# Binder swaps against a Clostridia XRE family transcriptional regulator

The target is an XRE family transcriptional regulator from Clostridia.

Target sequence: MHDRLKELRKSAHLSQKSLGNLIGISQQVVSRIERDSSTMTREHLELYADFFNVTTDYILGRSKAKRNLEEQRVLLDKLQEKYNLVQIFDILKEDYQEIVWDLMDVMAAKMEKSDEKE

Starting minibinder sequence: SEERERRKRQLRQVLYVLYKLRIRLEQGLEDERNPYAPFGTPEAIRALIDRIAEIIAPLEEELDRLEQ

Predicted complex (target, then binder):
Amino acid sequence: MHDRLKELRKSAHLSQKSLGNLIGISQQVVSRIERDSSTMTREHLELYADFFNVTTDYILGRSKAKRNLEEQRVLLDKLQEKYNLVQIFDILKEDYQEIVWDLMDVMAAKMEKSDEKE
Amino acid sequence: SEERERRKRQLRQVLYVLYKLRIRLEQGLEDERNPYAPFGTPEAIRALIDRIAEIIAPLEEELDRLEQ
């Protein structure tokens, strides 16, 4: 029973196709890995561990602990340093300016864009 | 077209970051120690998670259309 990969995907509300698009593998590979994790390469394992923020031991069923506490502290430090709540939106806006800003405006009921070419 | 492929790459990059961020925020709320206390209350962090999900939905719809 290889429920951990499927559980991780479903908990993130992702279809197999969407997950594959995000981490760079085909839907068919996602489906095959979920049916038989022995078909998973080391590269697949690392992609899943990084994307879902879990240890490889957790994915392989060798540990019940999803995360190493020290690794979680490092990630929290990076989030606090680089991406606090306000900075996260500002950074995304700068990197993918038109797409993110337009969508944020629509969803926040802010219809007017301030993105004139500088 | 090249413009279509560029937009698909942009959408994938944005979605990748948003999903990783949402997953990490949700994991932080599950932690007994509340490791995101410096970012705000659990309620504020949940509101950010919900807003991220609202941003994700239309981006995924556009990506699906471009892949048809």
């Amino acid at each position: 029973m290889h429920d951990r990969l499927k559980e991780l995907r479903k908990s993130a509300h992702l279809s197999q196709k969407s997950l594959g698009n995000l981490i760079g593998i085909s839907q068919q590979v996602v489906s095959r890995i979920e049916r038989d994790s022995s078909t998973m390469t080391r590269e697949h394992l690392e992609l899943y561990a990084d994307f879902f923020n879990v240890t490889t031991d957790y994915i392989l069923g060798r540990s019940k602990a999803k995360r190493n506490l020290e690794e979680q502290r490092v990630l929290l430090d990076k989030l606090q340093e680089k991406y606090n709540l306000v900075q996260i939106f500002d950074i995304l806006k700068e990197d993918y300016q038109e797409i993110v800003w337009d969508l944020m405006d629509v969803m926040a009921a802010k219809m007017e864009k301030s993105d004139e070419k500088e | 077209s090249e413009e279509r492929e560029r937009r698909k790459r942009q959408l994938r990059q944005v979605l990748y970051v948003l999903y990783k961020l949402r997953i990490r925020l949700e994991q932080g709320l599950e932690d007994e120690r509340n490791p995101y206390a410096p970012f705000g209350t659990p309620e504020a962090i949940r509101a950010l998670i919900d807003r991220i999900a609202e941003i994700i939905a239309p981006l995924e719809e556009e990506l699906d259309r471009l892949e048809q």

Every structure and binding outcome here is a computed prediction, and none has been measured.

## Q to N at position 27

What does Q to N at position 27 do to target engagement? It probably strengthens it.

In the binder's first helix, Q27 hydrogen bonds to the target's N53 and F52 backbone and rests against its R67. The shorter N27 gives up only the N53 bond. The pose shifts, binder R24 gains a salt bridge to target D50, and binder R12 meets target N21, so the shorter amide may let the helix seat better. This variant becomes the working design.

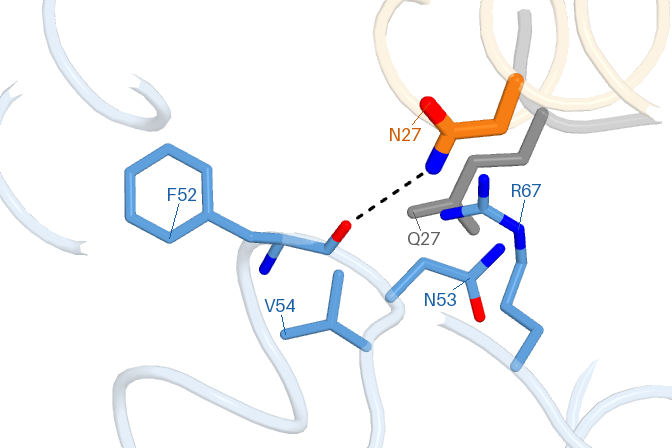
Q to N at position 27, with the old side chain in gray, the new one in orange, and target F52, N53 and R67 in blue. Throughout, dashed lines are the polar contacts of just the one model drawn; the discussion ignores those that don't recur across predictions.

## Y to F at position 19

Is the binder worse than the working design after Y to F at position 19? No, it is predicted to bind about the same.

Either ring lies against target L14, L22 and F51, which suggests that the hydroxyl adds little on this hydrophobic patch. Binder R33 also settles against target L69, without evident benefit. Y19 stays.

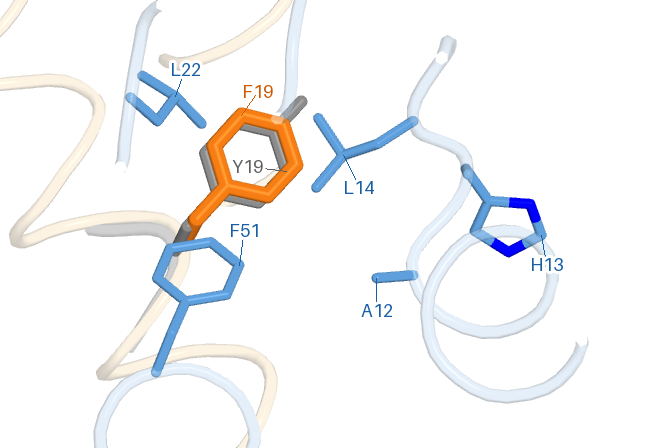
Y to F at position 19, with target L14, L22 and F51.

## R to E at position 33

If the binder carries R to E at position 33, does binding get stronger? No, it is expected to stay about the same.

R33, in the binder's loop, only grazes target L69, while E33 sits more fully against it. Binder R51 finds target Y96, but binder R12 leaves target N21. Neither charge seems preferred here, and the swap is not kept.

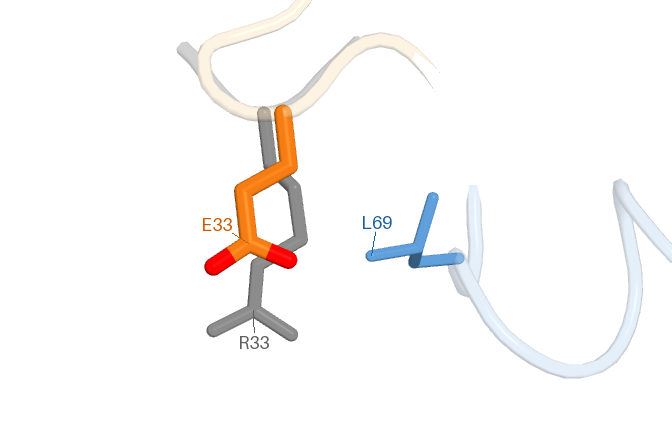
R to E at position 33, with target L69.

## Y to I at position 19

How does binding shift, if at all, with Y to I at position 19? Predicted binding shifts downward.

I19 keeps target L14 and F51 but loses L22, and as the pose moves, binder R12 parts from target N21. A short, branched side chain apparently cannot span this patch as a ring does. The working design is unchanged.

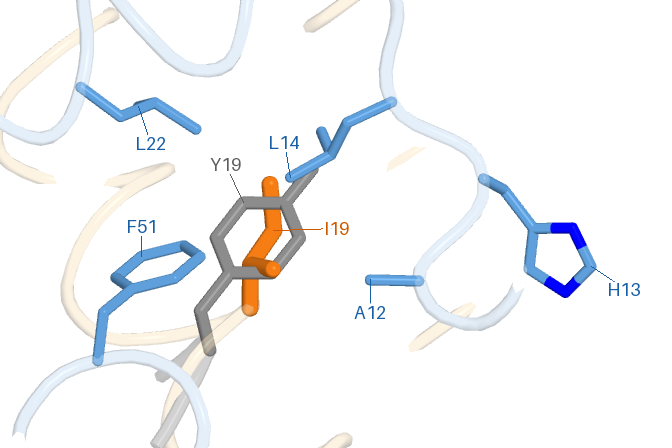
Y to I at position 19, with target L14, L22 and F51.

## F to Y at position 39

What follows for engagement from F to Y at position 39? It probably weakens.

The binder's loop residue F39 leans on target V86. In a shifted pose, Y39 only brushes target M107 and M111. The added hydroxyl may be a poor fit for a nonpolar contact, and F39 is retained.

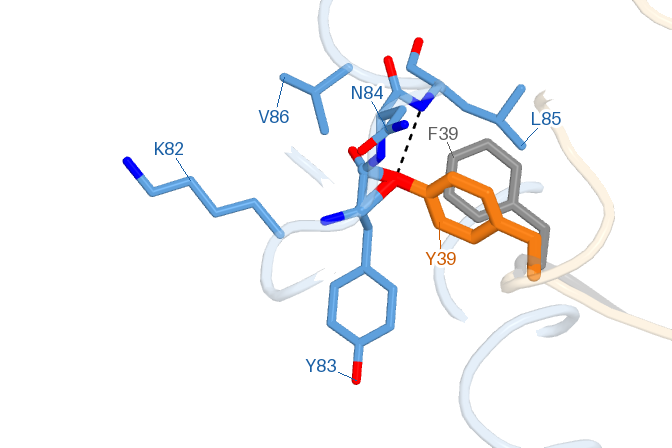
F to Y at position 39, with the old binder laid onto the new pose near target Y83, L85 and V86.

## R to A at position 24

Does R to A at position 24 make a worse binder than the working design? Yes, it is predicted to bind far worse.

From the first helix, R24 forms a salt bridge with target D50, hydrogen bonds to the backbone of target D50 and F51, and touches target N53 and L75. A24 keeps only L75. The pose moves, and the salt bridge from binder D31 to target R67 also goes. Binder K20 picks up a bond to the D50 backbone, but this evidently cannot replace the arginine's polar network. The swap is dropped.

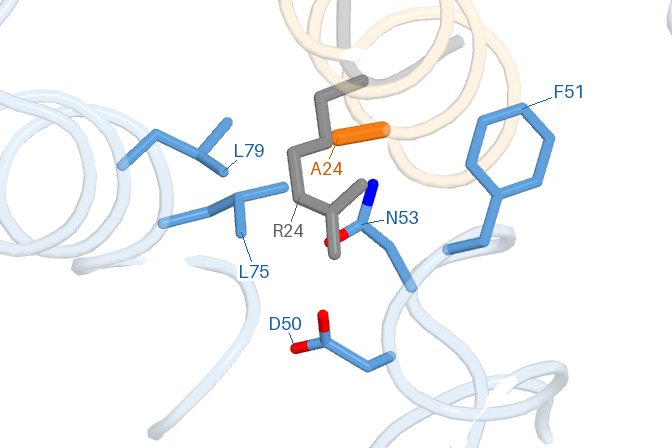
R to A at position 24, with target D50, F51, N53 and L75.

## V to I at position 14 and R to P at position 33

With V to I at position 14 and R to P at position 33, does binding get stronger? Yes, modelled binding strengthens.

In the first helix, V14 touches target M104, whereas I14 has no lasting partner. P33 trades a glancing contact with target L69 for a firmer one with L76. In the adjusted pose, binder Y36 meets target L75, and binder P38 meets target L79 and Q80. Proline may stiffen the loop against this leucine-rich target helix, although neither swap is tested alone. Both enter the working design.

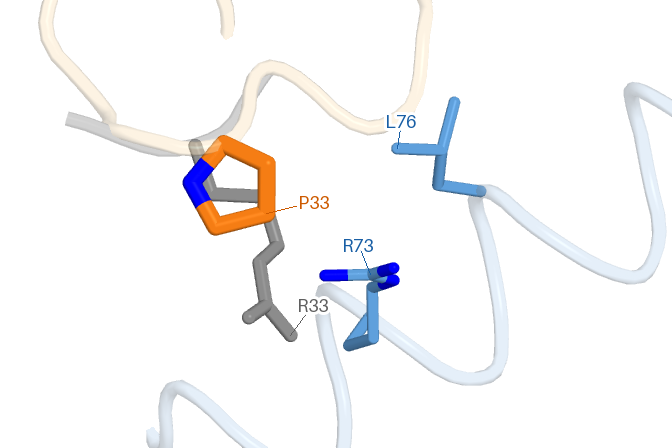
R to P at position 33, with the old binder laid onto the new pose near target R73 and L76.

## Y to F at position 19, alongside I14 and P33

Does binding shift with Y to F at position 19 in this working design? It shows no real shift in the prediction.

F19 again covers target L14, L22 and F51, supporting the idea that the ring matters more than its hydroxyl. Y19 remains.

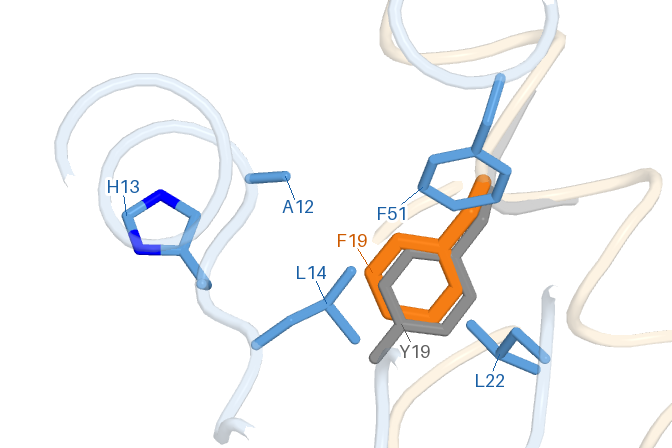
Y to F at position 19, with target L14, L22 and F51.

## R to Y at position 24

How does engagement respond to R to Y at position 24? It is probably far weaker.

Y24 loses the salt bridge and backbone hydrogen bond to target D50 and only skims target N53 and Q72, with the binder in a different pose. Since a large ring and a small alanine both fare badly, the position seems to need arginine's charge and hydrogen bond donors. R24 stays.

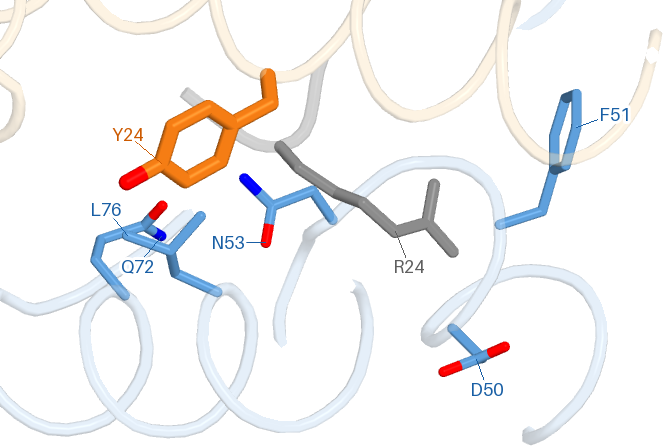
R to Y at position 24, with target D50, N53 and Q72.

## K to E at position 20 and R to N at position 24

Is the binder worse after K to E at position 20 and R to N at position 24? Yes, computed binding is much worse.

These neighbors on one face of the first helix each give up a salt bridge to target D50. E20 makes only faint contacts, and N24 hydrogen bonds to target N53. Binder P33 and P35 also slip off target L76. Replacing two positive charges with an acid and an amide plausibly turns attraction to D50 into repulsion, but each swap's share is unknown. Neither is kept.

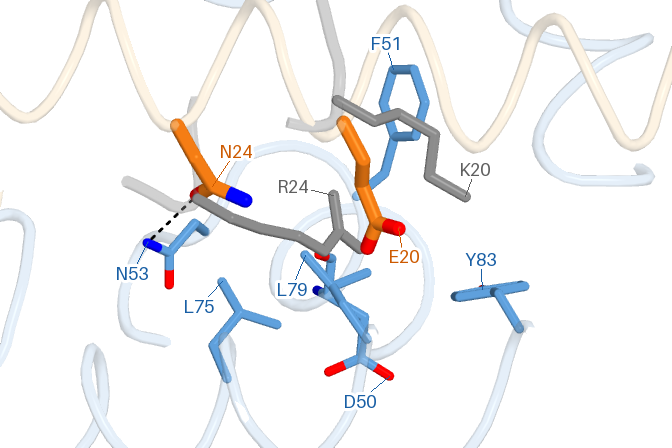
K to E at position 20 and R to N at position 24, with target D50, F51 and N53.

## L to E at position 15 and Y to H at position 19

Do L to E at position 15 and Y to H at position 19 strengthen binding? No, it is expected to weaken instead.

In the first helix, E15 lies against target L22 more fully than L15 does, while H19 keeps target L22 and F51 but loses L14. The pose shifts, and binder E67 loses its hydrogen bond to target N21. More polar side chains may suit this hydrophobic patch poorly, though either swap could be responsible. Both are set aside.

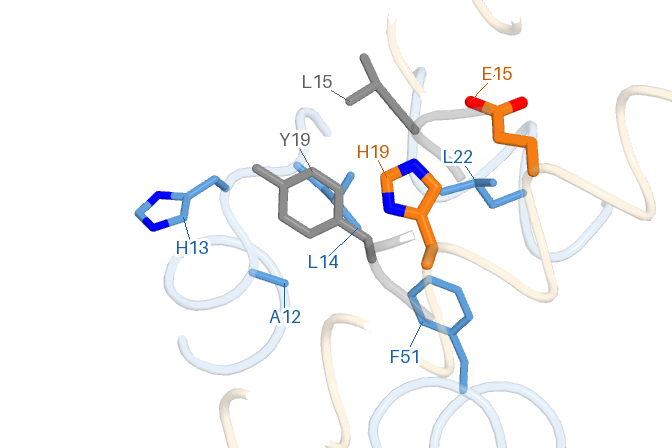
L to E at position 15 and Y to H at position 19, with target L14, L22 and F51.

## F to V at position 39 and E to T at position 67

Which way, if any, does binding move with F to V at position 39 and E to T at position 67? It is predicted to move downward.

F39 lightly touches target L79, and E67, in the binder's second helix, has a salt bridge to target K17 and a hydrogen bond to target N21. Neither smaller replacement holds a contact, and the binder's loop loses contacts with target Q72 and L76. That loosening may explain the decline, which cannot be assigned to one swap. The working design stands.

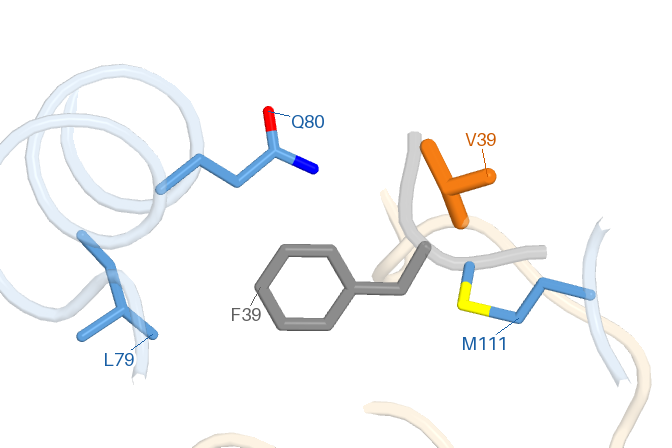
F to V at position 39, with target L79, Q80 and M111.

## N to Q at position 27 and P to G at position 38

What happens to engagement with N to Q at position 27 and P to G at position 38? It probably falls sharply.

Q27 gains a bond to target N53 but leaves target R67. G38 abandons the proline's contacts with target L76, L79 and Q80, and the shifted binder loses the salt bridge from its R24 to target D50. Glycine may slacken the loop while glutamine displaces the helix, but this variant cannot separate the two. Neither is carried forward.

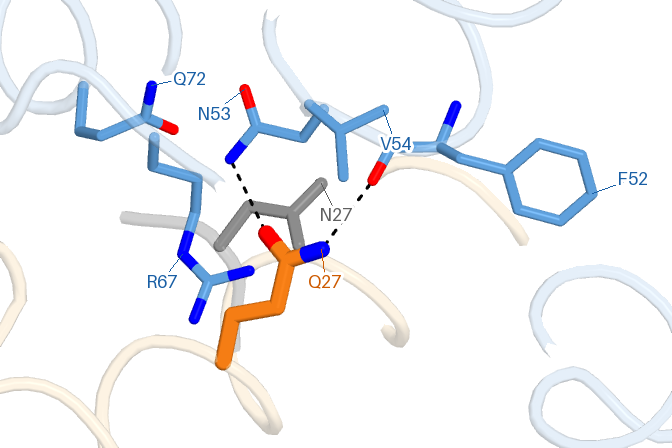
N to Q at position 27, with target F52, N53 and R67.

## N to Q at position 27

Is the binder worse with N to Q at position 27 alone? Yes, it is modelled to bind far worse.

Q27 keeps the target's F52 backbone and R67 and adds its N53. Yet the pose moves, breaking salt bridges from binder R24 to target D50 and from binder E30 to target K66. The longer amide seems to gain a local bond at its neighbors' expense, and it suffices for a large loss even with P38 present. N27 stays.

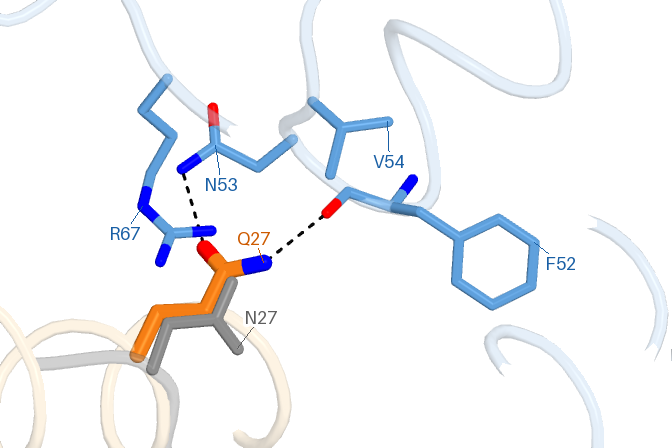
N to Q at position 27, with target F52, N53, V54 and R67.

## L to K at position 18

If the binder carries L to K at position 18, does binding get stronger? Yes, it is predicted to get stronger.

Neither residue at this first-helix position stays in touch with the target, so contacts do not explain the gain. Lysine may simply suit an exposed site better than leucine. K18 joins the working design.

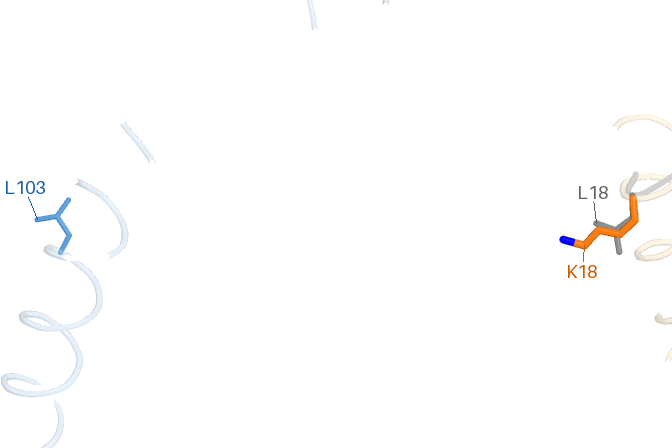
L to K at position 18, with target L103.

## E to L at position 32

How does binding shift, if at all, with E to L at position 32? Computed binding shifts downward.

In the binder's loop, E32 only grazes target L69, while L32 nestles against target R73 and L76. However, binder P33 loses target L76, and binder D31 and P35 lose contacts with target Q72. The leucine may compete with P33 and pull the loop out of place. It is not adopted.

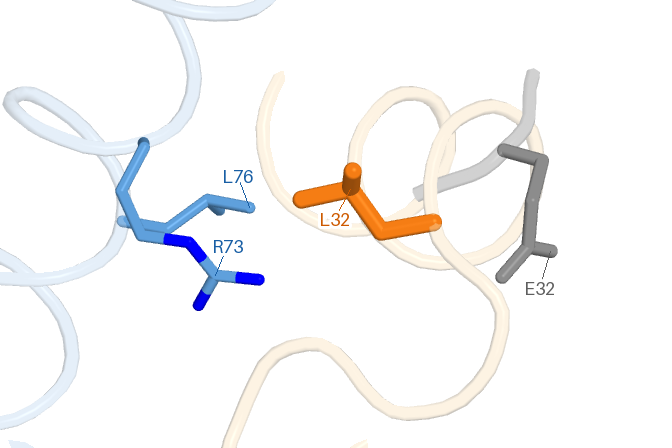
E to L at position 32, with target R73 and L76.

## E to K at position 30 and P to E at position 33

What do E to K at position 30 and P to E at position 33 mean for engagement? It is probably much weaker.

At the end of the first helix, E30 brushes target K66 and R67, whereas K30 makes no stable contact, perhaps through charge repulsion. E33 gains a salt bridge to target R73 but loses target L76, and binder P35 and Y36 leave target L75. The new bridge apparently cannot offset the disturbed loop, though either swap may contribute. Both are dropped.

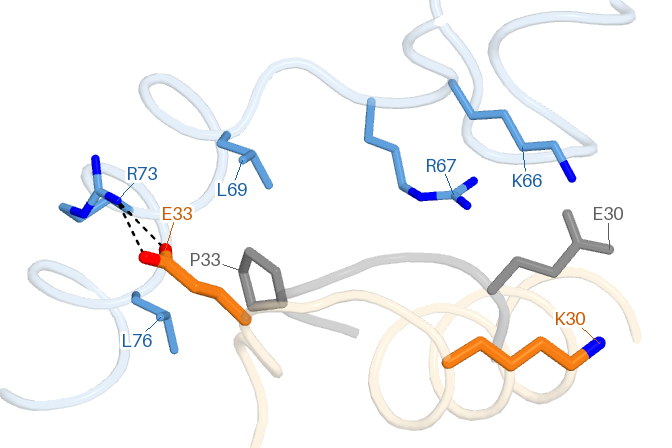
E to K at position 30 and P to E at position 33, with target K66, R67, R73 and L76.

## D to N at position 31

Is the binder worse than the working design after D to N at position 31? Yes, it is expected to bind far worse.

The loop's D31 forms a salt bridge with target R67 and a hydrogen bond with target Q72. N31, similar in size but neutral, scarcely reaches R67. Binder P33 also loses target L76, and binder F39 loses target L79 and Y83. The negative charge appears to anchor the loop, and D31 is retained.

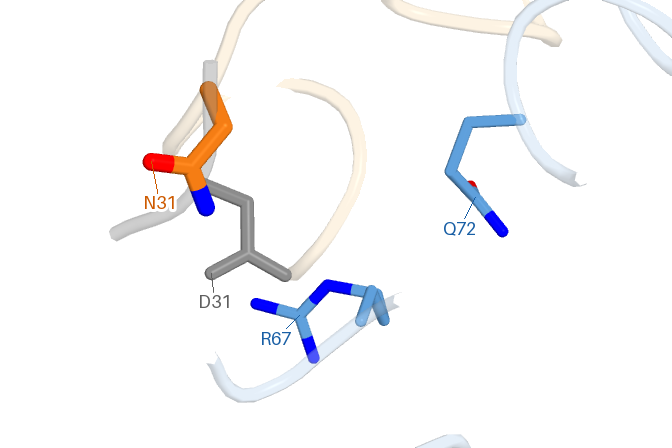
D to N at position 31, with target R67 and Q72.

## E to A at position 67

Does E to A at position 67 make binding stronger? No, predicted binding stays about the same.

A67 loses the salt bridge to target K17 and the hydrogen bond to target N21, and binder F39 leaves target Y83. Polar links near the chain's end may be worth little because water competes for them. E67 stays.

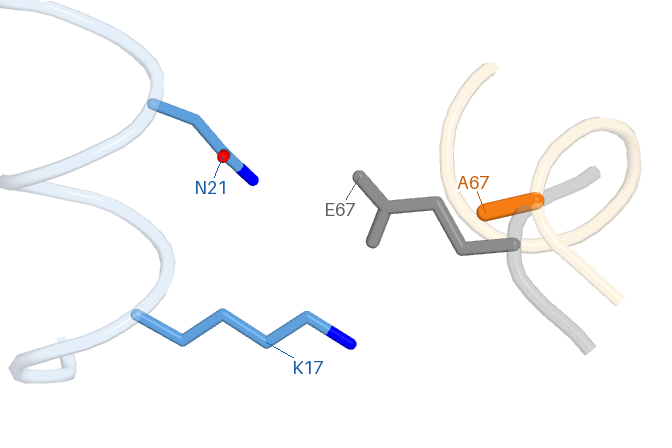
E to A at position 67, with target K17 and N21.

## The design with I14, K18, N27 and P33

The best design overall carries V to I at position 14, L to K at position 18, Q to N at position 27 and R to P at position 33. It is predicted to bind far better than the start, and its interface is modelled with confidence.

Final sequence: SEERERRKRQLRQILYVKYKLRIRLENGLEDEPNPYAPFGTPEAIRALIDRIAEIIAPLEEELDRLEQ

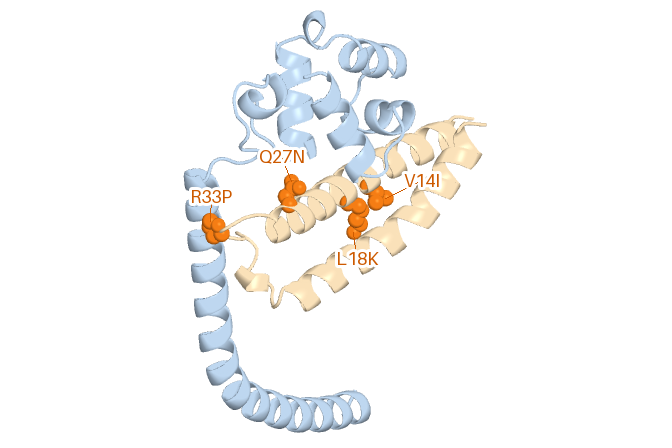
The final complex, with the target in pale blue, the binder in pale orange, and side chains that differ from the start as orange spheres.

## What this target wants from a binder

Along the binder's first helix, the predictions favor positive charge facing target D50, from K20 and especially R24. They favor a Y or F ring at position 19 across target L14, L22 and F51, flanked by binder Y16 and I23, and the short amide N at position 27 beside the target's F52 backbone.

In the binder's loop, they favor an acidic D31 facing target R67 and Q72, followed by P33, P35, Y36, P38 and F39 lying along the target helix that bears L75, L76 and L79. Binder K18 is favored without a steady contact, while binder E67 appears dispensable.

The predictions argue against removing the charge at binder position 24 or 31, lengthening the amide at 27, replacing the ring at 19 with a branched side chain, and adding a local contact that unseats the rest of the loop.